Nanobody edits against an archaeal YgiT-type zinc finger protein

The nanobody covers a mixed surface on this archaeal YgiT-type zinc finger protein: the methionine-bearing N-terminus, a patch of strands with aromatic and charged side chains, and the start of a helix. All structures and binding effects here are predicted by computation, and none is measured at the bench.

Target: MCMFCKGNVVRKRVKYELVGEVLGIFPVEVCVKCNERFYTKETSMLIEKVARKKGLWDLKSKTKVSRVGNSLAVRFNKKLVEFLGLNKGEEFSIFPESKDRIVISRNR

Starting nanobody: QVQLQESGGGLVQAGGSLRLSCAGSGRTSGIYIMAWFRQAPGKEREFVSSINWSTDREVYRDSVKGRFTIARDNAANAVYLQMNSLKPEDTAVYYCAAYDEEYKYDYWGQGTQVTVSS

Backbone model:
């Protein structure tokens, strides 16, 4: 029973993606009326396990601004370097989205 | 009749944790499912998590799975929502809800505010 609309809920095998990477196909409960998706504890744990094994779980990290000569720098940690496949010399665009948010985009 | 009272809301920094409680009183023997919903300003109320009272089957929405855990305490007639790795987008009023087996009646608490600052 769907908690939103009380419609029928069916169990479907659904492709699950995280940060643009396909983790696999998992059993998910889907309301046939409103298409809302519900994740059981078992499915949630399985998705987390796969995501962790692929290094995709909780990519958030903390870093500090450091001084390099007369300029300031931010370091990419090992987890981000491995996930993004970063190489020395790669060019990025950098843009302040707000005073509290900087967007860094890879030039491809 | 069933009365629900939420507690445990508050202000927390992003990445932090908070534990919500929902205490049920009155005629609780007919309760089949207990659930958490939330509503941010200007947005529709949305499902967060639920637990089946007889089977302990837990269900989560996509954006909270792996971060939030629902649990019950039969001795206290209570349900809890453990919220970890909180994000600013989790800011909302959180409501506890209870349903009987036939979904004939639904009961709602008054809500508790959760604010996650960056």
């Amino acid at each position: 029973m769907c908690m939103f609309c009380k419609g029928n809920v069916v169990r479907k095998r659904v492709k699950y993606e995280l940060v643009g990477e396909v983790l696999g196909i998992f059993p998910v409960e889907v309301c046939v009326k409103c298409n809302e998706r519900f994740y059981t504890k078992e499915t949630s744990m399985l998705i987390e396990k796969v995501a962790r094994k692929k290094g995709l779980w909780d990519l958030k990290s903390k870093t500090k601004v450091s001084r390099v000569g007369n300029s300031l720098a931010v370091r990419f940690n090992k987890k981000l370097v491995e996930f993004l496949g970063l190489n020395k010399g790669e060019e990025f665009s950098i843009f302040p989205e707000s005073k509290d948010r900087i967007v860094i985009s890879r030039n491809r | 009749q069933v009365q629900l009272q939420e507690s445990g809301g508050g202000l927390v920094q992003a990445g932090g944790s908070l534990r919500l409680s929902c205490a049920g009183s009155g005629r609780t023997s007919g309760i089949y499912i207990m659930a958490w919903f939330r509503q941010a300003p200007g947005k529709e109320r949305e499902f967060v998590s639920s637990i089946n009272w007889s089977t302990d089957r837990e269900v989560y929405r996509d954006s909270v799975k792996g971060r939030f855990t629902i649990a019950r305490d039969n001795a206290a007639n209570a349900v809890y929502l453990q919220m970890n790795s909180l994000k600013p987008e989790d800011t909302a009023v959180y409501y506890c809800a209870a349903y009987d087996e036939e979904y004939k009646y639904d009961y709602w608490g008054q809500g508790t505010q959760v604010t996650v600052s960056s």

Numbering runs sequentially along each chain, without an antibody scheme. At the outset, nanobody framework residues F37 and F47 lie against target M3, and F47 also meets F38. The backbone of nanobody Y60 pairs with target Y39, while D62 and K65 hydrogen-bond to target Y16. Each round edits the baseline, the best design so far.

Round 1. E58D/Y103H alters CDR2 and CDR3. E58 holds target K41 through a salt bridge and a backbone hydrogen bond, and Y103 rests on target M1 and M3. The variant underperforms in silico and is dropped. It has no reliable pose, so the cost of the shorter acid cannot be separated from that of the smaller ring.

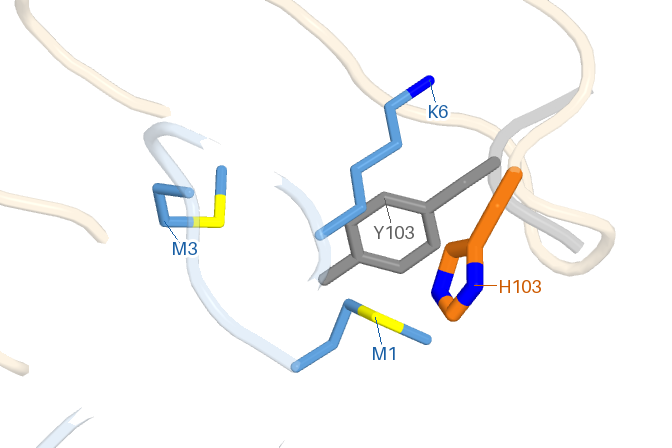
Y103H near target M1, M3 and K6, laid onto the baseline pose, with the old side chain gray, the new one orange and target residues blue. Only one of the repeated predictions is pictured each time, with dashes for its possible hydrogen bonds; the discussion ignores those that don't recur across predictions.

Round 2. E58G/V59F removes the side chain that pairs with target K41 and enlarges its CDR2 neighbor, which touches target F38. Predicted affinity is about unchanged, and the baseline stays. G58 only grazes target Y39, T40 and K41, while F59 spreads across E29, F38 and T40. Nanobody R57 loses its salt bridge to target E29. Added packing may offset the lost charge pairs.

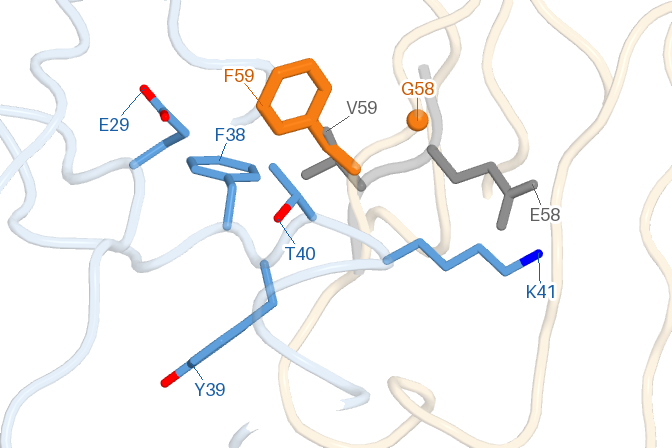
E58G/V59F beside target E29, F38, Y39, T40 and K41.

Round 3. V59L alone lengthens the CDR2 side chain resting on target F38. This is expected to enhance affinity and becomes the baseline. L59 keeps F38 and also reaches T40. An extra carbon probably lets it cover more of this partly nonpolar patch without much bulk.

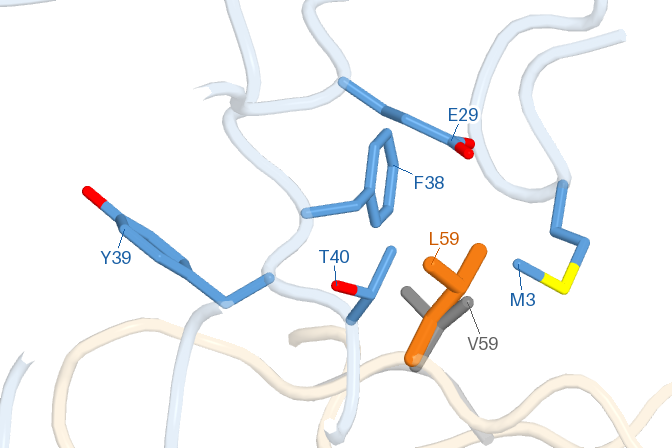
V59L with target E29, F38 and T40 nearby.

Round 4. I33H replaces a CDR1 residue that only brushes target M3. The design is level with the baseline by the score and is not kept. H33 does settle against M3, and rings generally suit methionine, but the closer contact brings no evident gain.

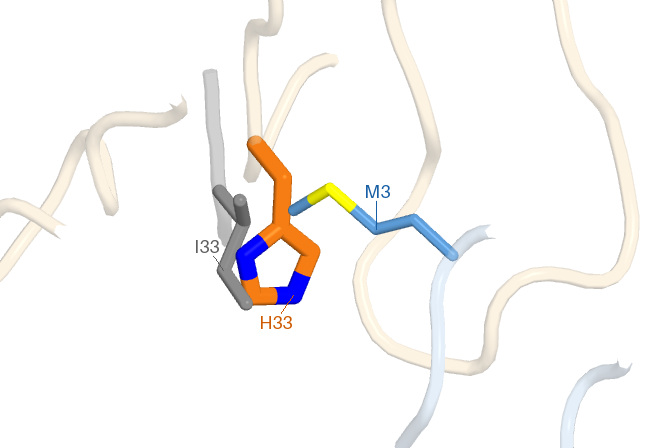
I33H next to target M3.

Round 5. L59Y puts an aromatic ring where leucine meets target F38 and T40. The variant is predicted to bind more weakly, so leucine stays. Y59 retains both partners, lies against target E29 and hydrogen-bonds to it. Those contacts do not explain the loss, though fitting a rigid ring and stripping water from its hydroxyl may cost more than the bond returns.

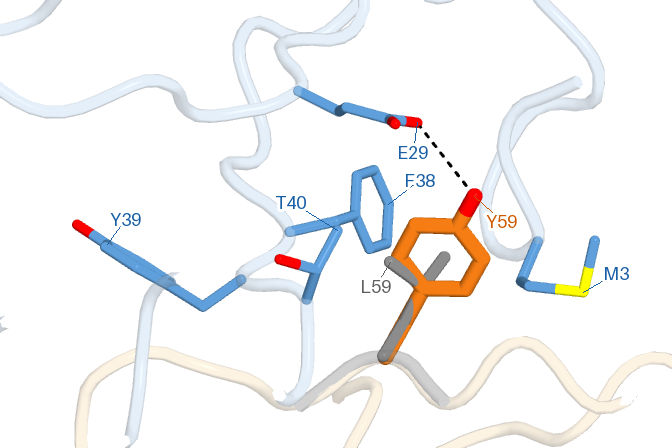
L59Y among target E29, F38 and T40.

Round 6. E58Q/L59I/Y99M/Y103Q changes two CDR2 and two CDR3 residues. E58 pairs with target K41, and L59 covers F38 and T40. Y99 lies on target M3 and hydrogen-bonds to its backbone, while Y103 touches M1, M3 and K6, with a backbone hydrogen bond to the last. The set is far inferior by the score and is discarded. No dependable pose emerges. Losing both rings at the target's N-terminus could matter, but no edit is isolated.

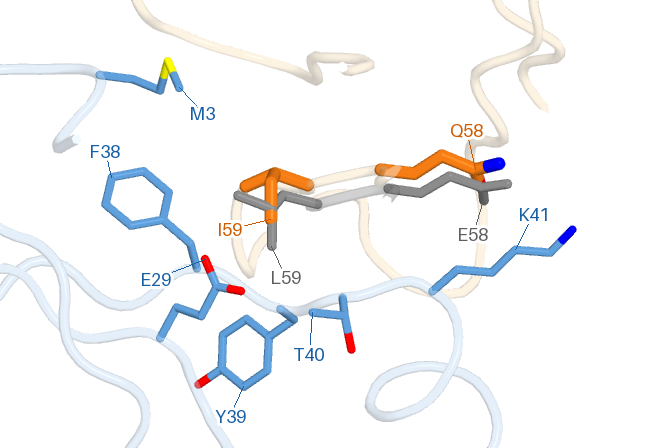
E58Q/L59I near target E29, F38, T40 and K41.

Round 7. N52D adds a negative charge at a CDR2 position with no stable target contact. It is predicted to be harmless, but offers no gain and is left out. D52 finds no partner either, which fits the flat result.

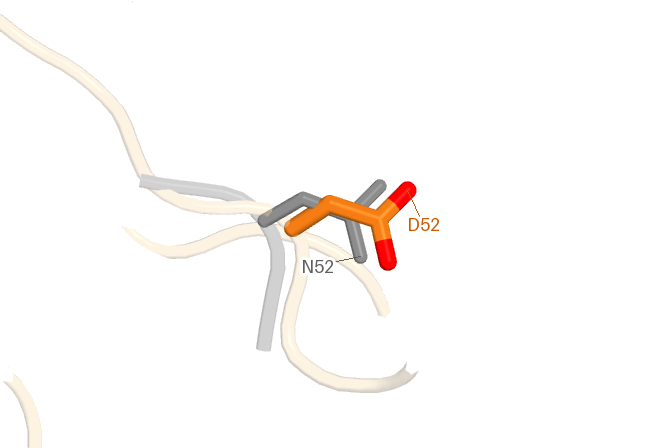
N52D, with no target residue close enough to draw.

Round 8. E101D/Y103I edits CDR3, where E101 has no lasting contact and Y103 touches target M1, M3 and K6. The pair outperforms the baseline in silico and is carried forward. Neither new residue holds the target steadily. Instead, nanobody Y99 gains target M1 and K6, and L59 gains E29. Nanobody S50 leaves M3, and R61 loses a salt bridge to target E36. Y99 may be taking over ground vacated by Y103, though the credit belongs to the pair.

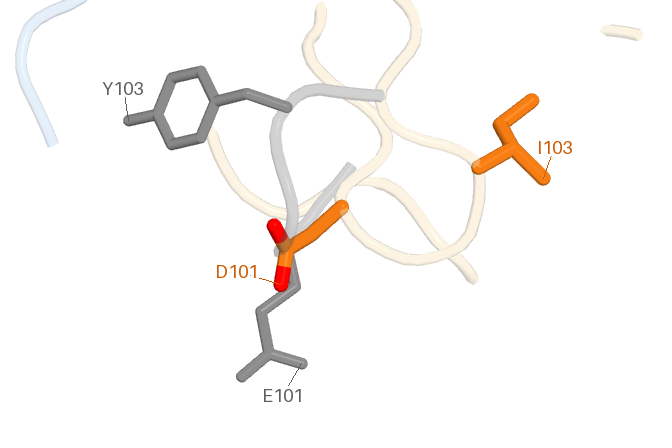
E101D/Y103I, with the old binder laid onto the new pose and no target residue close enough to draw.

Round 9. E58M/L59V returns to CDR2, where E58 now merely skims target Y39, T40 and K41, and L59 covers E29, F38 and T40. The change is expected to reduce affinity sharply and is rejected. The nanobody docks differently, with M58 out of steady contact and V59 against target M3 and K6. Shortening residue 59 may loosen the hold on the strands, but the methionine could contribute too.

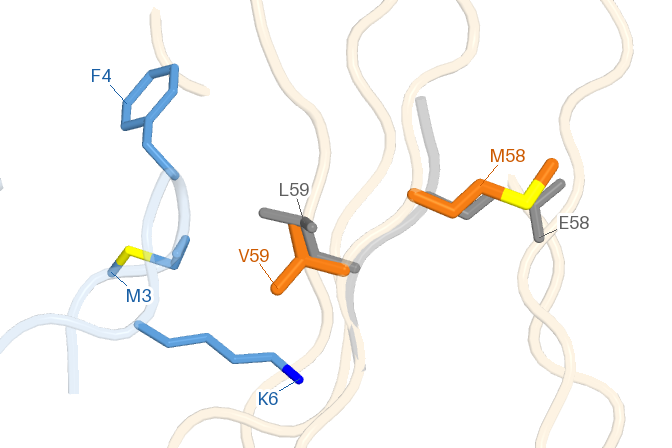
E58M/L59V near target M3, F4 and K6, with the old binder laid onto the new pose.

Round 10. A35D/R57K/E58Y/L59W spans CDR1 and CDR2. A35 touches target M3, and R57 forms a salt bridge with E29 while sitting near the like charge of R11. E58 skims Y39 through K41, and L59 covers E29, F38 and T40. The combination is predicted to be very harmful, and the baseline stands. There is no trustworthy pose to inspect. A carboxylate against methionine and two large rings in CDR2 are both plausible liabilities.

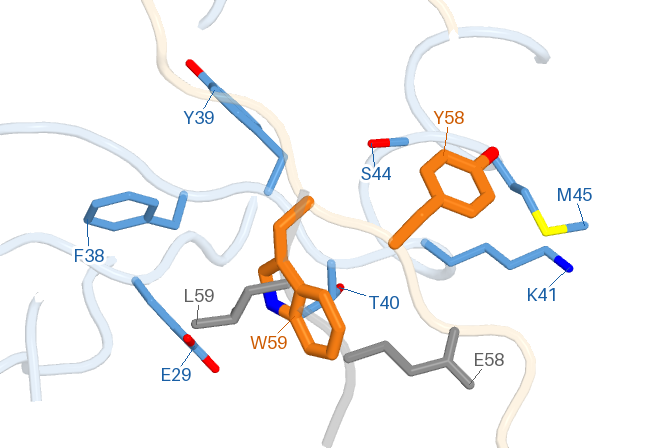
E58Y/L59W beside target E29, F38, T40, K41 and S44.

Round 11. R57P/E58Y/Y99D/D106Q alters two salt-bridging residues, R57 in CDR2 (to target E29) and D106 in CDR3 (to target K6). It also replaces the lightly engaged E58, along with Y99, which covers target M1, M3 and K6. This variant underperforms badly in silico and is set aside. It yields no convincing pose, perhaps because two charge pairs and an aromatic contact disappear together.

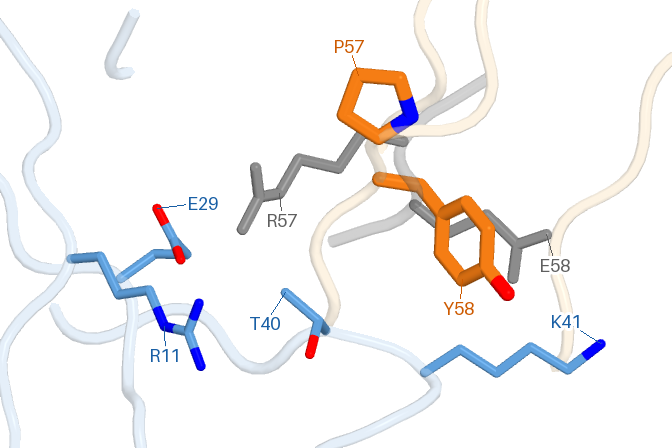
R57P/E58Y near target R11, E29, T40 and K41, laid onto the baseline pose.

Round 12. Y99S alone removes the CDR3 ring lying on target M1, M3 and K6. Binding is predicted to be much weaker, so tyrosine remains. The complex has no reliable pose. Serine keeps a hydroxyl but has neither the reach nor the broad face of tyrosine, which suggests that this cover over the target's N-terminus anchors the interface.

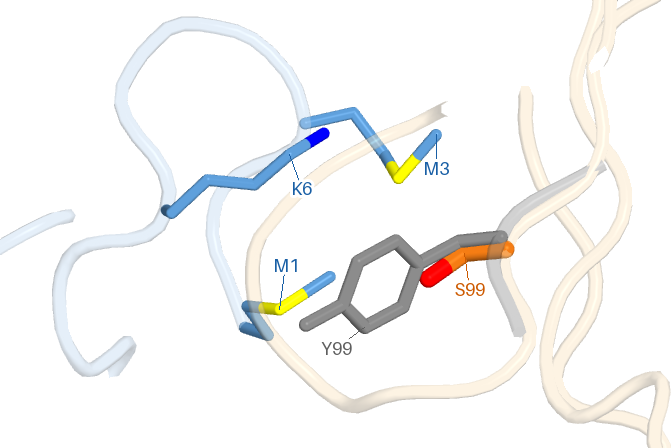
Y99S near target M1, M3 and K6, laid onto the baseline pose.

Round 13. I33N/L59W changes CDR1's contact with target M1 and M3 and CDR2's contact with E29, F38 and T40. By the score the pair is far inferior, and it goes no further. Again the pose is uncertain. Asparagine offers methionine little surface, and tryptophan may be too large for the strand patch, but their effects cannot be separated.

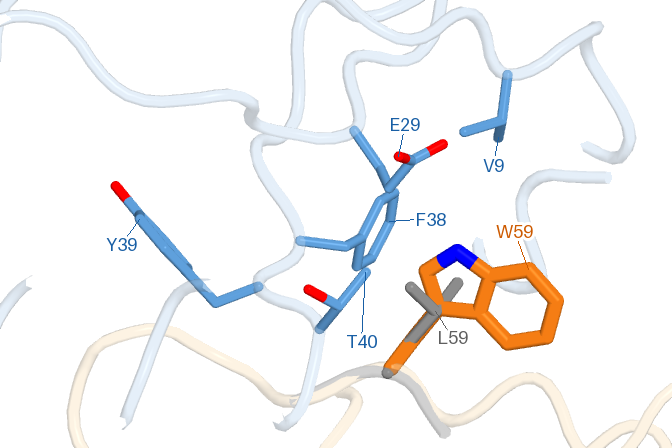
L59W near target E29, F38 and T40, laid onto the baseline pose.

Round 14. Y32K/I33H/N52D/Y105K touches all three CDRs. Only I33 has steady target contacts, with M1 and M3. The variant is predicted to bind more tightly and becomes the baseline. H33 keeps both methionines, while K32, D52 and K105 have no stable partners, so the contacts do not explain the gain. I33H and N52D were each neutral on an earlier baseline. That hints at the lysines or a combined effect, without establishing either.

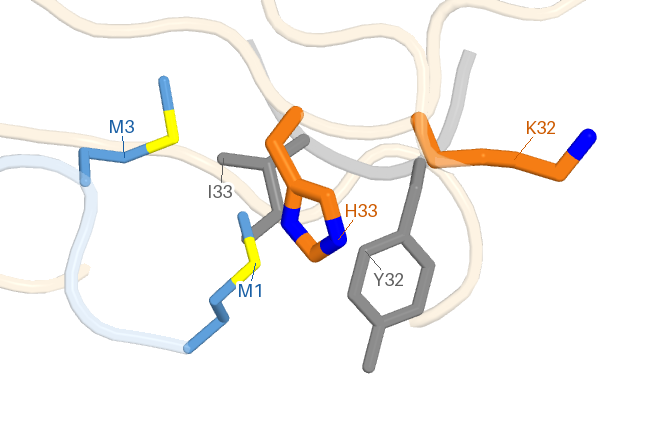
Y32K/I33H with target M1 and M3.

Round 15. D101E restores the original glutamate at a CDR3 position that now grazes target M1. Expected affinity hardly moves, and D101 stays. E101 makes the same faint contact. Acid length seems unimportant here, which points tentatively to Y103I as the useful edit in round 8.

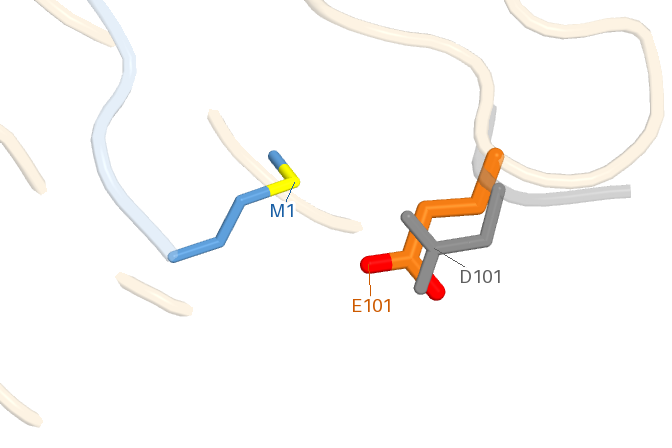
D101E near target M1.

Round 16. Y99F takes just the hydroxyl off the CDR3 ring that covers target M1, M3 and K6. The edit is predicted to be harmful and is not adopted. F99 retains only M3. Elsewhere, nanobody H33 loses target M1, A35 loses M3 and L59 loses E29. The hydroxyl may help seat the ring and its neighbors. Together with Y99S, this suggests that the site prefers both ring and hydroxyl.

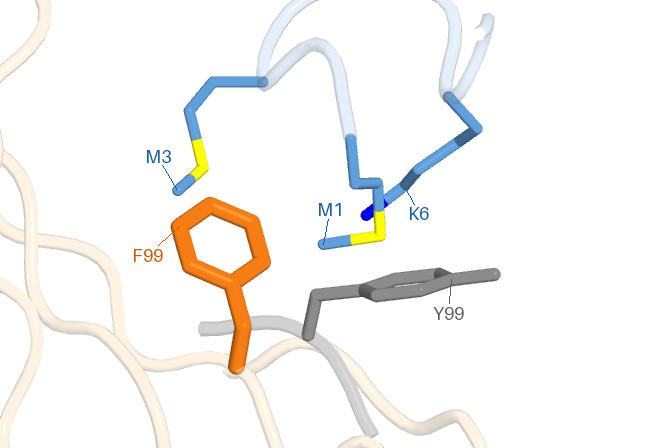
Y99F beside target M1, M3 and K6.

Round 17. H33P/L59V replaces the CDR1 ring on target M1 and M3 and shortens the CDR2 leucine on E29 and F38. The result is inferior by the score, leaving the baseline in place. P33 has no steady contact, although nanobody M34 now meets target M3. V59 touches F38 and T40 but misses E29. The loss agrees with round 3's preference for leucine, though proline may also distort CDR1.

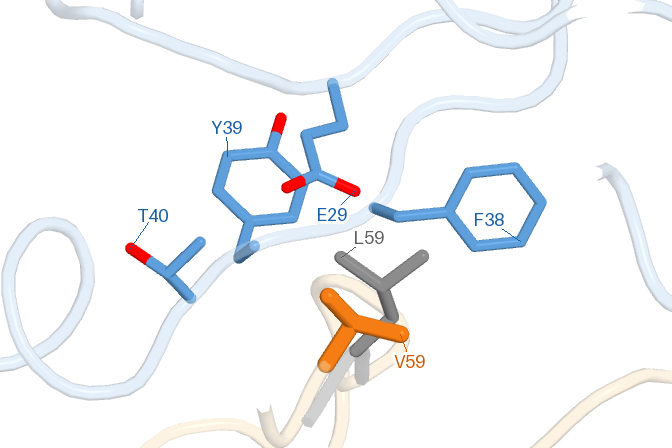
L59V with target E29, F38, Y39 and T40.

Round 18. M34F/R57Y edits a CDR1 residue that skims target M3 and the CDR2 arginine that pairs with E29 near R11. The pair is predicted to be neutral and is not kept. F34 stays marginal, while Y57 hydrogen-bonds to target E29 and lies against E29 and T40. These contacts, with relief from the like charge of R11, may compensate for the lost salt bridge.

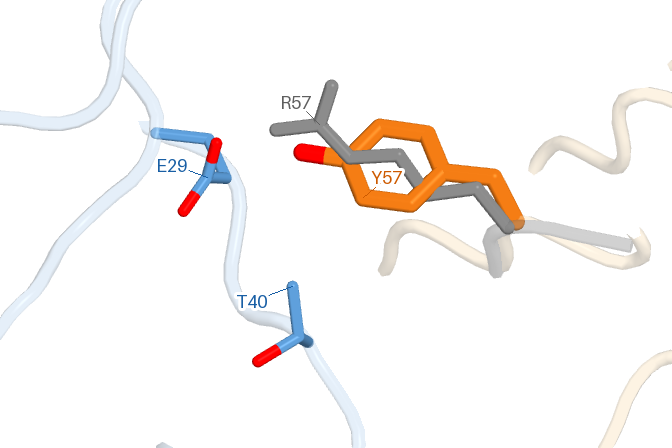
R57Y beside target E29 and T40.

The best design is the round 14 variant, carrying Y32K/I33H/N52D/V59L/E101D/Y103I/Y105K. It far outperforms the starting nanobody in silico, although its modelled interface is only moderately certain.

Final nanobody: QVQLQESGGGLVQAGGSLRLSCAGSGRTSGIKHMAWFRQAPGKEREFVSSIDWSTDRELYRDSVKGRFTIARDNAANAVYLQMNSLKPEDTAVYYCAAYDDEIKKDYWGQGTQVTVSS

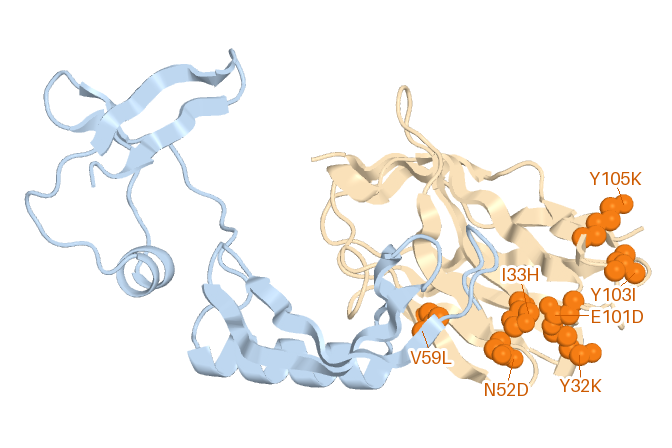
The final complex, with the target pale blue, the nanobody pale orange and side chains that differ from the start as orange spheres.

The predictions favor a binder that surrounds the target's N-terminal methionines with rings and small nonpolar groups. Y99 is the clearest requirement, covering target M1, M3 and K6. Nanobody H33, A35, F37 and F47 complete the setting for M3, and D106 supplies an acid for K6. Position 33 accepts isoleucine or histidine, and position 103 need not touch the target.

On the strands, the predictions favor a medium-sized aliphatic residue at nanobody position 59, with leucine against target F38 and E29. Position 57 appears to suit a hydrogen-bond donor for E29, either arginine or tyrosine. The framework's Y60 backbone pairing with target Y39, and the D62 and K65 hydrogen bonds to Y16, are present from start to finish, though never tested by an edit.

The changes to avoid, by these predictions, are removing the ring or hydroxyl of Y99 and exchanging L59 for valine or tyrosine. Tryptophan at 59, aspartate at 35 and proline at 33 or 57 are suspect, but appear only alongside other edits. Extra contacts alone are a poor guide to predicted affinity on this surface.